The target was the pilus assembly protein PilZ from Methylobacterium iners, or possibly one domain of it. Its site combined a hydrophobic patch with flanking charged side chains, and the binder was a 125-residue nanobody.

Target sequence: MDANLRKFPRQNAFKIGVIRIDNCSPDIECLIWDDSEAGARIEPIGEDAVPDEFELFLDDLQARRSCRVIWRQGRKIGVVFTV

Starting nanobody: EVQLVESGGGLVQPGGSLRLSCAASGFTITSYKMAWFRQAPGKEREGVSGILPRHDATYYADSVKGRFTISSDNAKNTVYLQMNSLRPEDTAVYYCARGPLRLRGRFRPSSYDYWGKGTLVTVSS

The predicted pose of the binder on its target:
């Protein structure tokens, strides 16, 4: 029996990101499930294809990171930041 | 024909709970964002909570975080809003809404293209 009556924070909170492939493609919104100095685990919204390299905008579009995909599992994508 | 049918409203005492349902037909909820809005007399319609059912991604207005929980049953094409610890200021007509599958504008009514007729929630002694 859980002795603590307070709800714990949800472990799967997400941040909102934007994926930019190039200047000719529409931006793609994404969920950022985890992020660190080295990379992120993201999930693109919708069904648009996401290439192996792209720019990711974070922190309410205040930060931009170049990304390389290192794994894909279902809709989730693991990336490393290259610069 | 697109339809959104809300149910589960009623009269409840402060601190009580209600569960709202939104049965969707004419489209598949996993292709859209789904949200609850509310409008109290004399006030503008405001966003309460939303969900991207495809991604099981949920969001909440600050005033309801920790008290309300949105969920979906994709097989039933239905969205739910569990409302706990209800307060008199939660009194409003609650509307289910559908919008394009995106997070931009998620709290703005203009980002939603179909609306139910609403269900009344009254929180009073």
């Amino acid at each position: 029996m859980d002795a603590n009556l307070r709800k714990f924070p949800r472990q799967n909170a997400f941040k909102i990101g934007v994926i930019r492939i190039d200047n000719c493609s529409p931006d793609i919104e994404c969920l950022i499930w985890d992020d660190s100095e080295a990379g992120a685990r993201i999930e693109p919204i919708g069904e648009d294809a996401v290439p192996d390299e792209f720019e990711l905008f974070l922190d309410d579009l205040q930060a931009r990171r170049s990304c390389r995909v290192i794994w894909r599992q279902g809709r989730k994508i693991g990336v490393v930041f290259t610069v | 024909e697109v339809q959104l049918v809300e149910s589960g409203g009623g009269l409840v005492q402060p601190g009580g709970s209600l569960r709202l349902s939104c049965a969707a037909s004419g489209f598949t909820i996993t292709s859209y964002k789904m949200a609850w809005f509310r409008q109290a007399p004399g006030k503008e319609r405001e966003g309460v909570s939303g969900i991207l059912p495809r991604h099981d991604a949920t969001y909440y207005a600050d005033s309801v975080k920790g008290r309300f929980t949105i969920s979906s049953d994709n097989a039933k094409n239905t969205v739910y809003l569990q409302m706990n610890s209800l307060r008199p200021e939660d009194t409003a007509v609650y509307y289910c809404a559908r919008g394009p599958l995106r997070l931009r504008g998620r709290f703005r009514p203009s980002s939603y293209d179909y609306w139910g007729k609403g269900t009344l929630v009254t929180v009073s002694s």

Numbering is sequential along each chain, and substitutions always refer to the binder. Initially, CDR2 and CDR3 covered target Phe14, Ile16, Leu31 and Ile45, with Glu29, Glu43, Glu47 and Arg75 also in contact. Structures and affinities here are predictions, with no experimental measurements behind them. Each design was built on and compared with the incumbent, the best design up to that point.

## Design 1

L52R replaced a CDR2 leucine that packed against target Ile45. Predicted affinity was much lower, and no reliable binding mode emerged. A long, charged side chain probably suited this hydrophobic contact poorly.

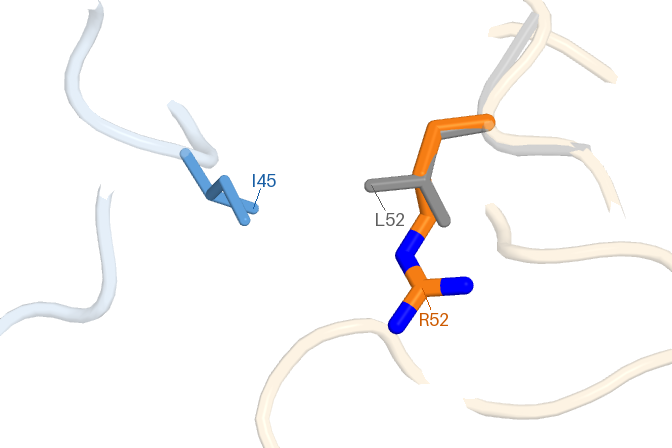
L52R superimposed on the incumbent's pose near target Ile45, with the old side chain gray, the new one orange and target residues blue. Each close-up shows one of several predicted models, with close polar atoms joined by dashes; a bond that most other predictions lack is treated as absent in the text.

## Design 2

H55Y/P100R/R102K changed both loops. In CDR2, His55 lay against target Leu31, Glu43 and Ile45, hydrogen-bonding to Glu43 and the Gly46 backbone. In CDR3, Pro100 had no stable contact and Arg102 grazed target Glu29.

The combination was predicted to be beneficial and became the incumbent. Tyr55 kept the packing and the Gly46 bond but lost the Glu43 bond, while Arg100 and Lys102 added no contacts. Binder Leu103 gained packing on target Glu29, and binder Arg106 on Ile16. The larger ring may have covered the patch better, although no substitution was isolated.

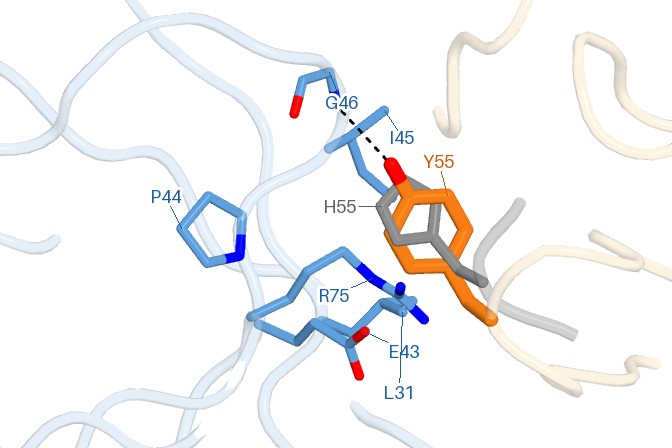
H55Y with target Leu31, Glu43, Ile45 and Gly46.

## Design 3

R54W/A57L/K102Y introduced bulkier hydrophobic groups. Binder Arg54 had formed a salt bridge with target Glu47 while lying against the like-charged Arg75. Ala57 sat against target Phe14, Leu31 and Trp33, and Lys102 brushed Glu29.

The set was predicted to be strongly deleterious, and the complex could not be modelled with confidence. Crowding around the small Ala57 was one plausible cause among several.

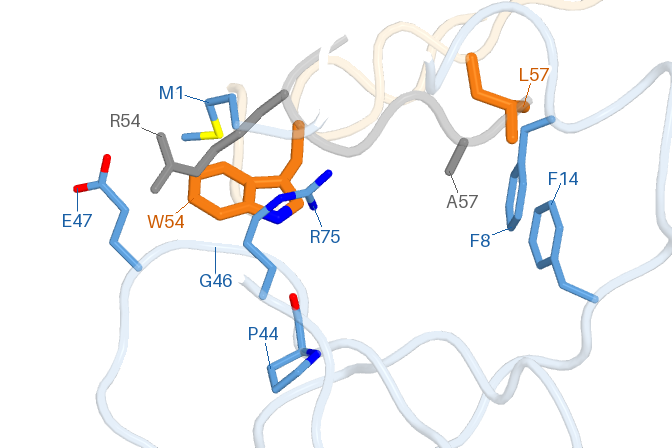
R54W and A57L with target Phe14, Glu47 and Arg75.

## Design 4

R106E reversed the charge of a CDR3 residue resting on target Ile16. Predicted affinity fell sharply, leaving the placement uncertain. Glutamate offers less nonpolar surface than arginine and may also have been repelled by the acidic residues of the site.

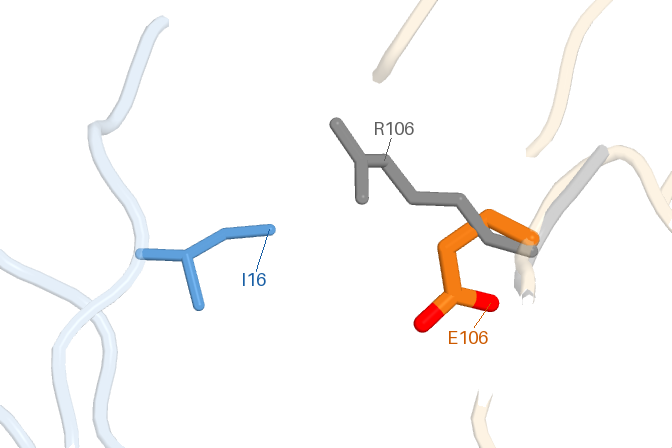
R106E superimposed on the incumbent's pose, with target Ile16.

## Design 5

L101S/K102V/L103V shortened consecutive CDR3 side chains. Leu101 and Lys102 made only glancing contacts. Leu103 packed against target Phe14, Ile16, Glu29, Leu31 and Ile45, and its backbone hydrogen-bonded to Glu29.

Predicted affinity was far lower, with no dependable pose. Valine may have been too short to fill the space Leu103 occupied, though the other substitutions could have contributed.

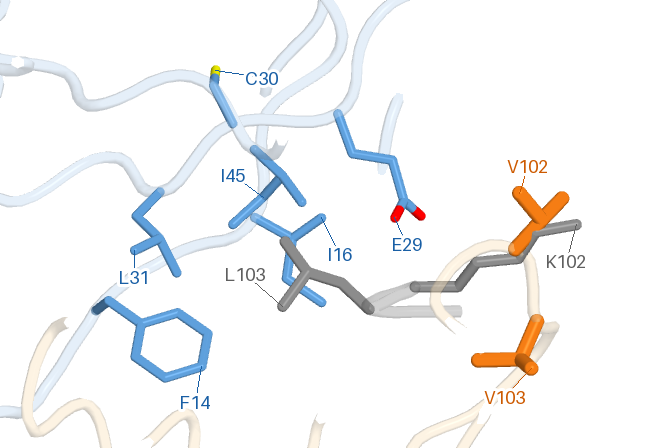
L103V and K102V superimposed on the incumbent's pose, with target Phe14, Ile16, Glu29, Leu31 and Ile45.

## Design 6

R104S trimmed a CDR3 residue whose backbone hydrogen-bonded to target Glu29. It was predicted to be neutral and was not kept. Ser104 made the same bond, which suggested that the main chain did the work here in this incumbent.

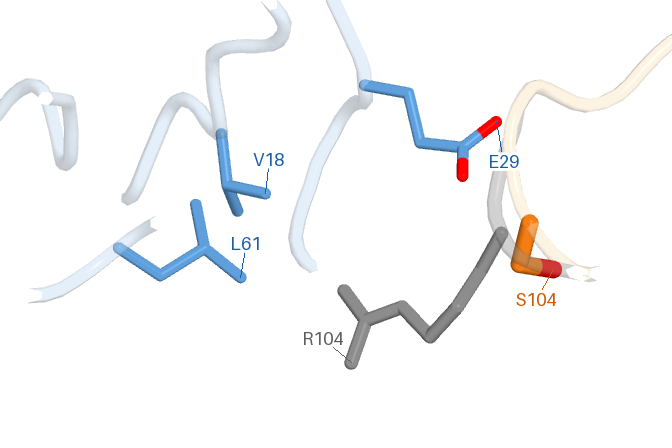
R104S with target Val18, Glu29 and Leu61.

## Design 7

D56N/Y59L/L103S altered CDR2 Asp56, which hydrogen-bonded to target Asn12, and Tyr59, which skimmed Phe14, along with Leu103 on the hydrophobic patch.

The result was a much lower predicted affinity. The nanobody bound differently: Leu59 packed on target Phe14, Asn56 had no lasting contact, and Ser103 only grazed Ala13, Phe14 and Lys15. Losing the leucine's hydrophobic anchor was a likely contributor.

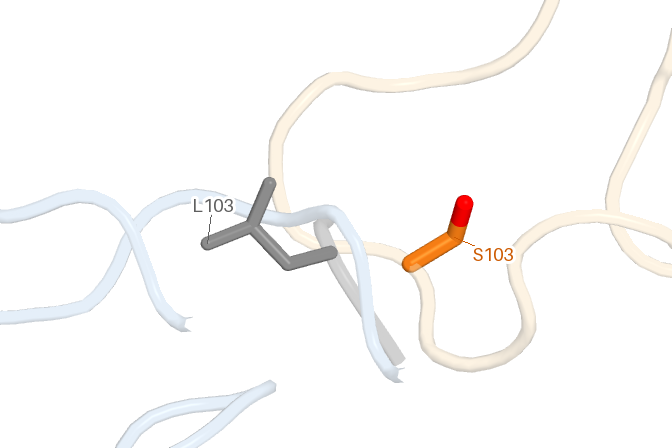
L103S, with the earlier binder superimposed on the new pose.

## Design 8

K33Q removed a positive charge from a CDR1 position with no stable target contact. Predicted affinity was higher, and this design became the incumbent. Gln33 made no steady contact either, while binder Leu103 lost its packing on target Glu29 and binder Arg106 loosened from Ile16. The contacts did not explain the gain.

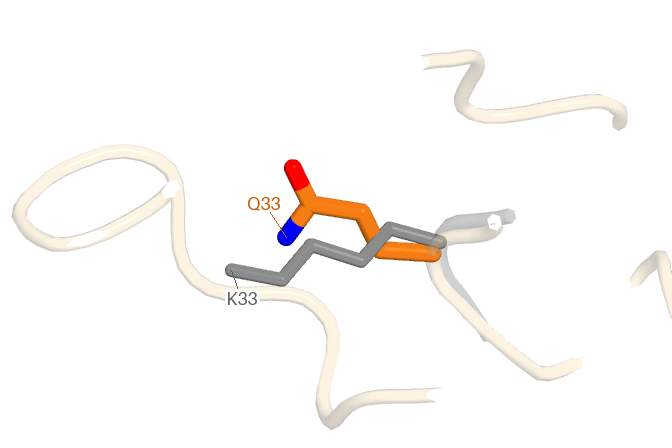
K33Q, with no target residue close enough to be drawn.

## Design 9

R54E/R106Y/R108L replaced arginines in both loops. Arg54 lay against the like-charged target Arg75 and bonded to it through the binder backbone. Arg106 by now only brushed target Ile16, and Arg108 had no stable contact.

Together they were predicted to be beneficial and were carried forward. Glu54 added a salt bridge with target Arg75, Tyr106 packed on Phe14 and Ile16, and Leu108 stayed out of contact. Binder Leu101 settled onto target Ile45, and Leu103 onto Glu29 and Cys30. Charge pairing and aromatic packing both plausibly helped, but their shares could not be separated.

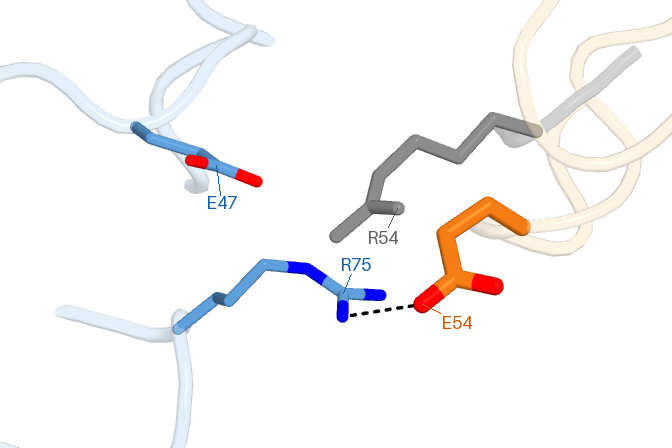
R54E with target Glu47 and Arg75.

## Design 10

Y55H/L103I/R104S restored the CDR2 histidine and altered CDR3. Tyr55 had packed on target Leu31, Glu43, Ile45 and Arg75, and Leu103 on the hydrophobic patch. Arg104 now contacted target Val18 and formed a salt bridge with Glu29.

Predicted affinity dropped steeply, and no convincing complex was found. Isoleucine's earlier branching may have fitted poorly. R104S, neutral before, also had side-chain contacts to lose this time.

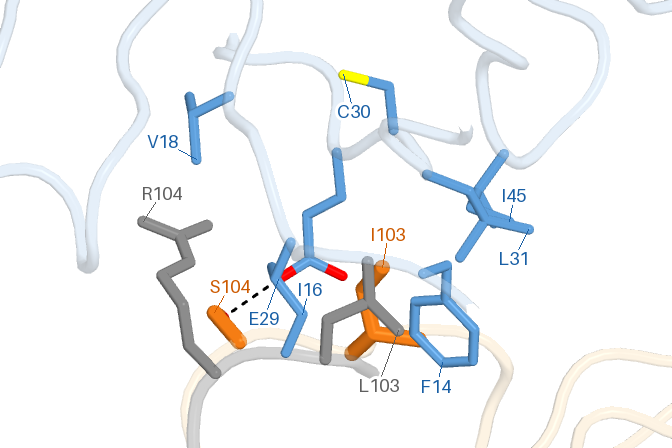
L103I and R104S with target Phe14, Ile16, Val18, Glu29, Leu31 and Ile45.

## Design 11

D56M/Y59F/L103Q changed Asp56, now only loosely against target Asn12 and Trp33, Tyr59, which packed on Phe14, and Leu103 on the patch. This was predicted to be highly deleterious, and the binding mode was unresolved. A polar amide among hydrophobic target residues was a likely liability, though not tested alone.

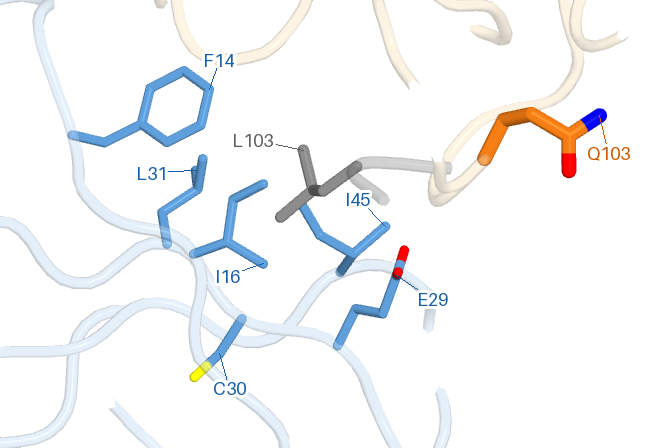
L103Q superimposed on the incumbent's pose, with target Phe14, Ile16, Leu31 and Ile45.

## Design 12

E54R/L103I/Y106L replaced the salt-bridge partner of target Arg75, the central leucine, and the ring lying on target Phe14 and Ile16.

Predicted affinity was much lower. In a shifted pose, Arg54 paired with target Glu47 but again faced Arg75. Ile103 lacked the leucine's packing on Phe14, Cys30 and Leu31, and Leu106 made only slight contact. Binder Tyr60 gained a backbone bond to target Asn12, while Thr58 and Leu101 lost packing. Thinner hydrophobic coverage and renewed repulsion probably both counted.

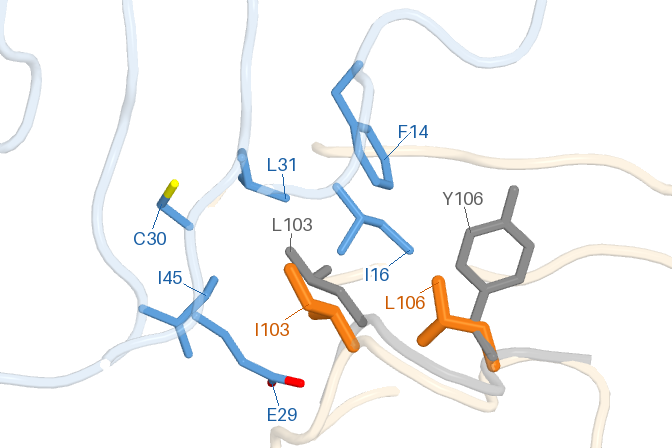
L103I and Y106L with target Phe14, Ile16, Cys30, Leu31 and Ile45.

## Design 13

E54D shortened the acidic side chain paired with target Arg75. Predicted affinity was essentially unchanged, and the incumbent stayed. Asp54 lost the packing but kept the salt bridge and backbone bond, so charge appeared to matter more than length.

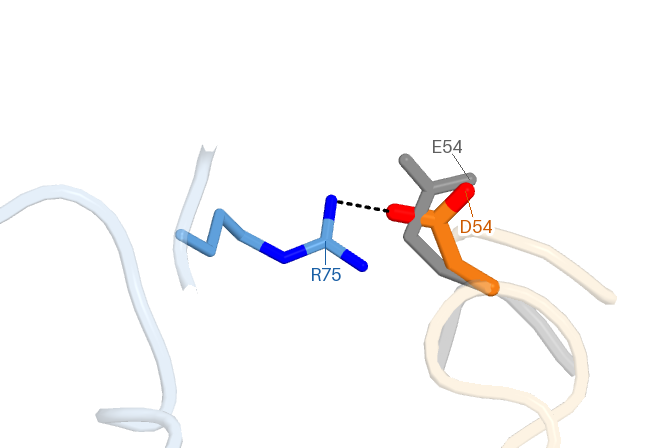
E54D with target Arg75.

## Design 14

L103F put an aromatic ring where leucine contacted target Phe14, Ile16, Glu29, Cys30, Leu31 and Ile45. On its own, it was predicted to be severely deleterious, with no trustworthy pose. Hydrophobicity was apparently insufficient, as the rigid ring was probably too large for the space.

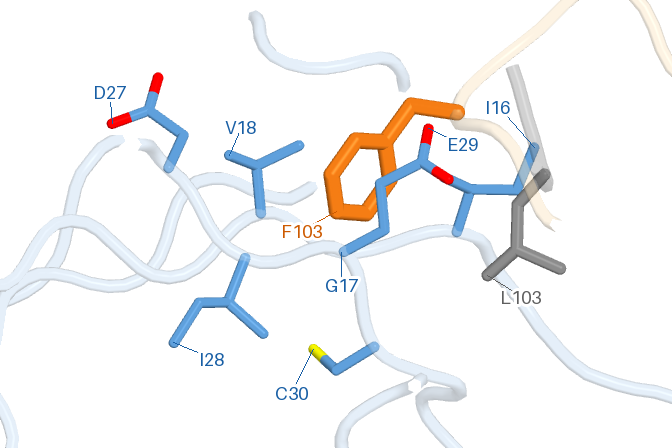
L103F superimposed on the incumbent's pose, with target Ile16, Val18, Glu29 and Cys30.

## Design 15

K102W replaced a CDR3 lysine that only grazed target Glu29. It gave a far lower predicted affinity. Trp102 gained no contacts, the pose shifted, and packing was lost between binder Leu103 and target Phe14 and between binder Thr58 and target Asn12. The bulky indole may have disturbed the loop, and losing a positive charge near Glu29 could also have mattered.

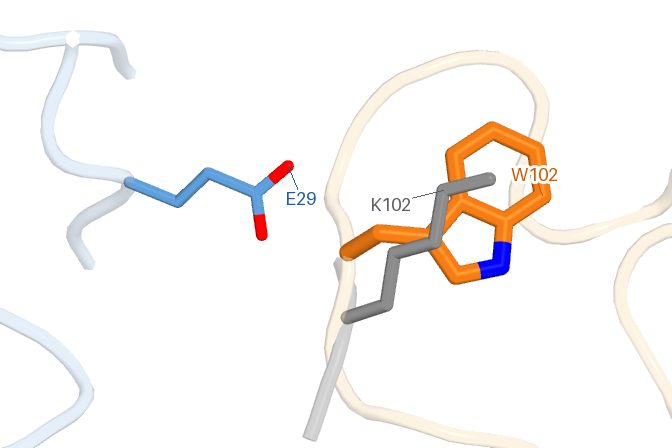
K102W with target Glu29.

## Design 16

L103K/R104Y/Y106T replaced the central leucine, the arginine paired with target Glu29, and the tyrosine on target Phe14 and Ile16. The combination was predicted to be strongly deleterious and yielded no reliable complex. Placing a charge on the patch while removing a salt bridge and aromatic packing probably cost too much.

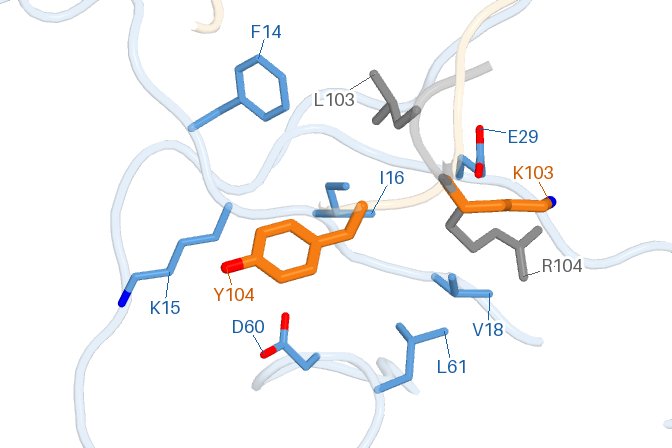
L103K and R104Y superimposed on the incumbent's pose, with target Phe14, Ile16, Val18 and Glu29.

## Final design

Design 9 was best overall, carrying K33Q/R54E/H55Y/P100R/R102K/R106Y/R108L. Its predicted affinity was far higher than that of the start, and its interface was modelled with confidence.

Final nanobody: EVQLVESGGGLVQPGGSLRLSCAASGFTITSYQMAWFRQAPGKEREGVSGILPEYDATYYADSVKGRFTISSDNAKNTVYLQMNSLRPEDTAVYYCARGRLKLRGYFLPSSYDYWGKGTLVTVSS

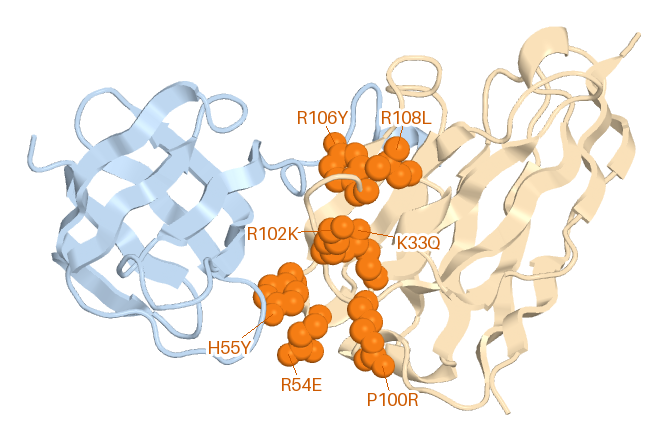
The final complex, with the target pale blue, the binder pale orange and side chains that differ from the start as orange spheres.

The predictions favored leucine at binder position 103, among target Phe14, Ile16, Leu31 and Ile45, with its backbone bonded to Glu29. Every design that replaced it had much lower predicted affinity, although only phenylalanine was tested alone. Around it, the favored arrangement kept Leu52, a small Ala57, Leu101 on target Ile45, and tyrosines at 55, 59 and 106 covering the patch.

At the edges, the predictions favored glutamate or aspartate at binder position 54, facing target Arg75, and glutamine over lysine at 33. Binder Arg104 paired with target Glu29, though serine had served equally in an earlier incumbent. They argued against arginine at binder position 52, glutamate at 106, tryptophan at 102, and changing the size or shape of the side chain at 103.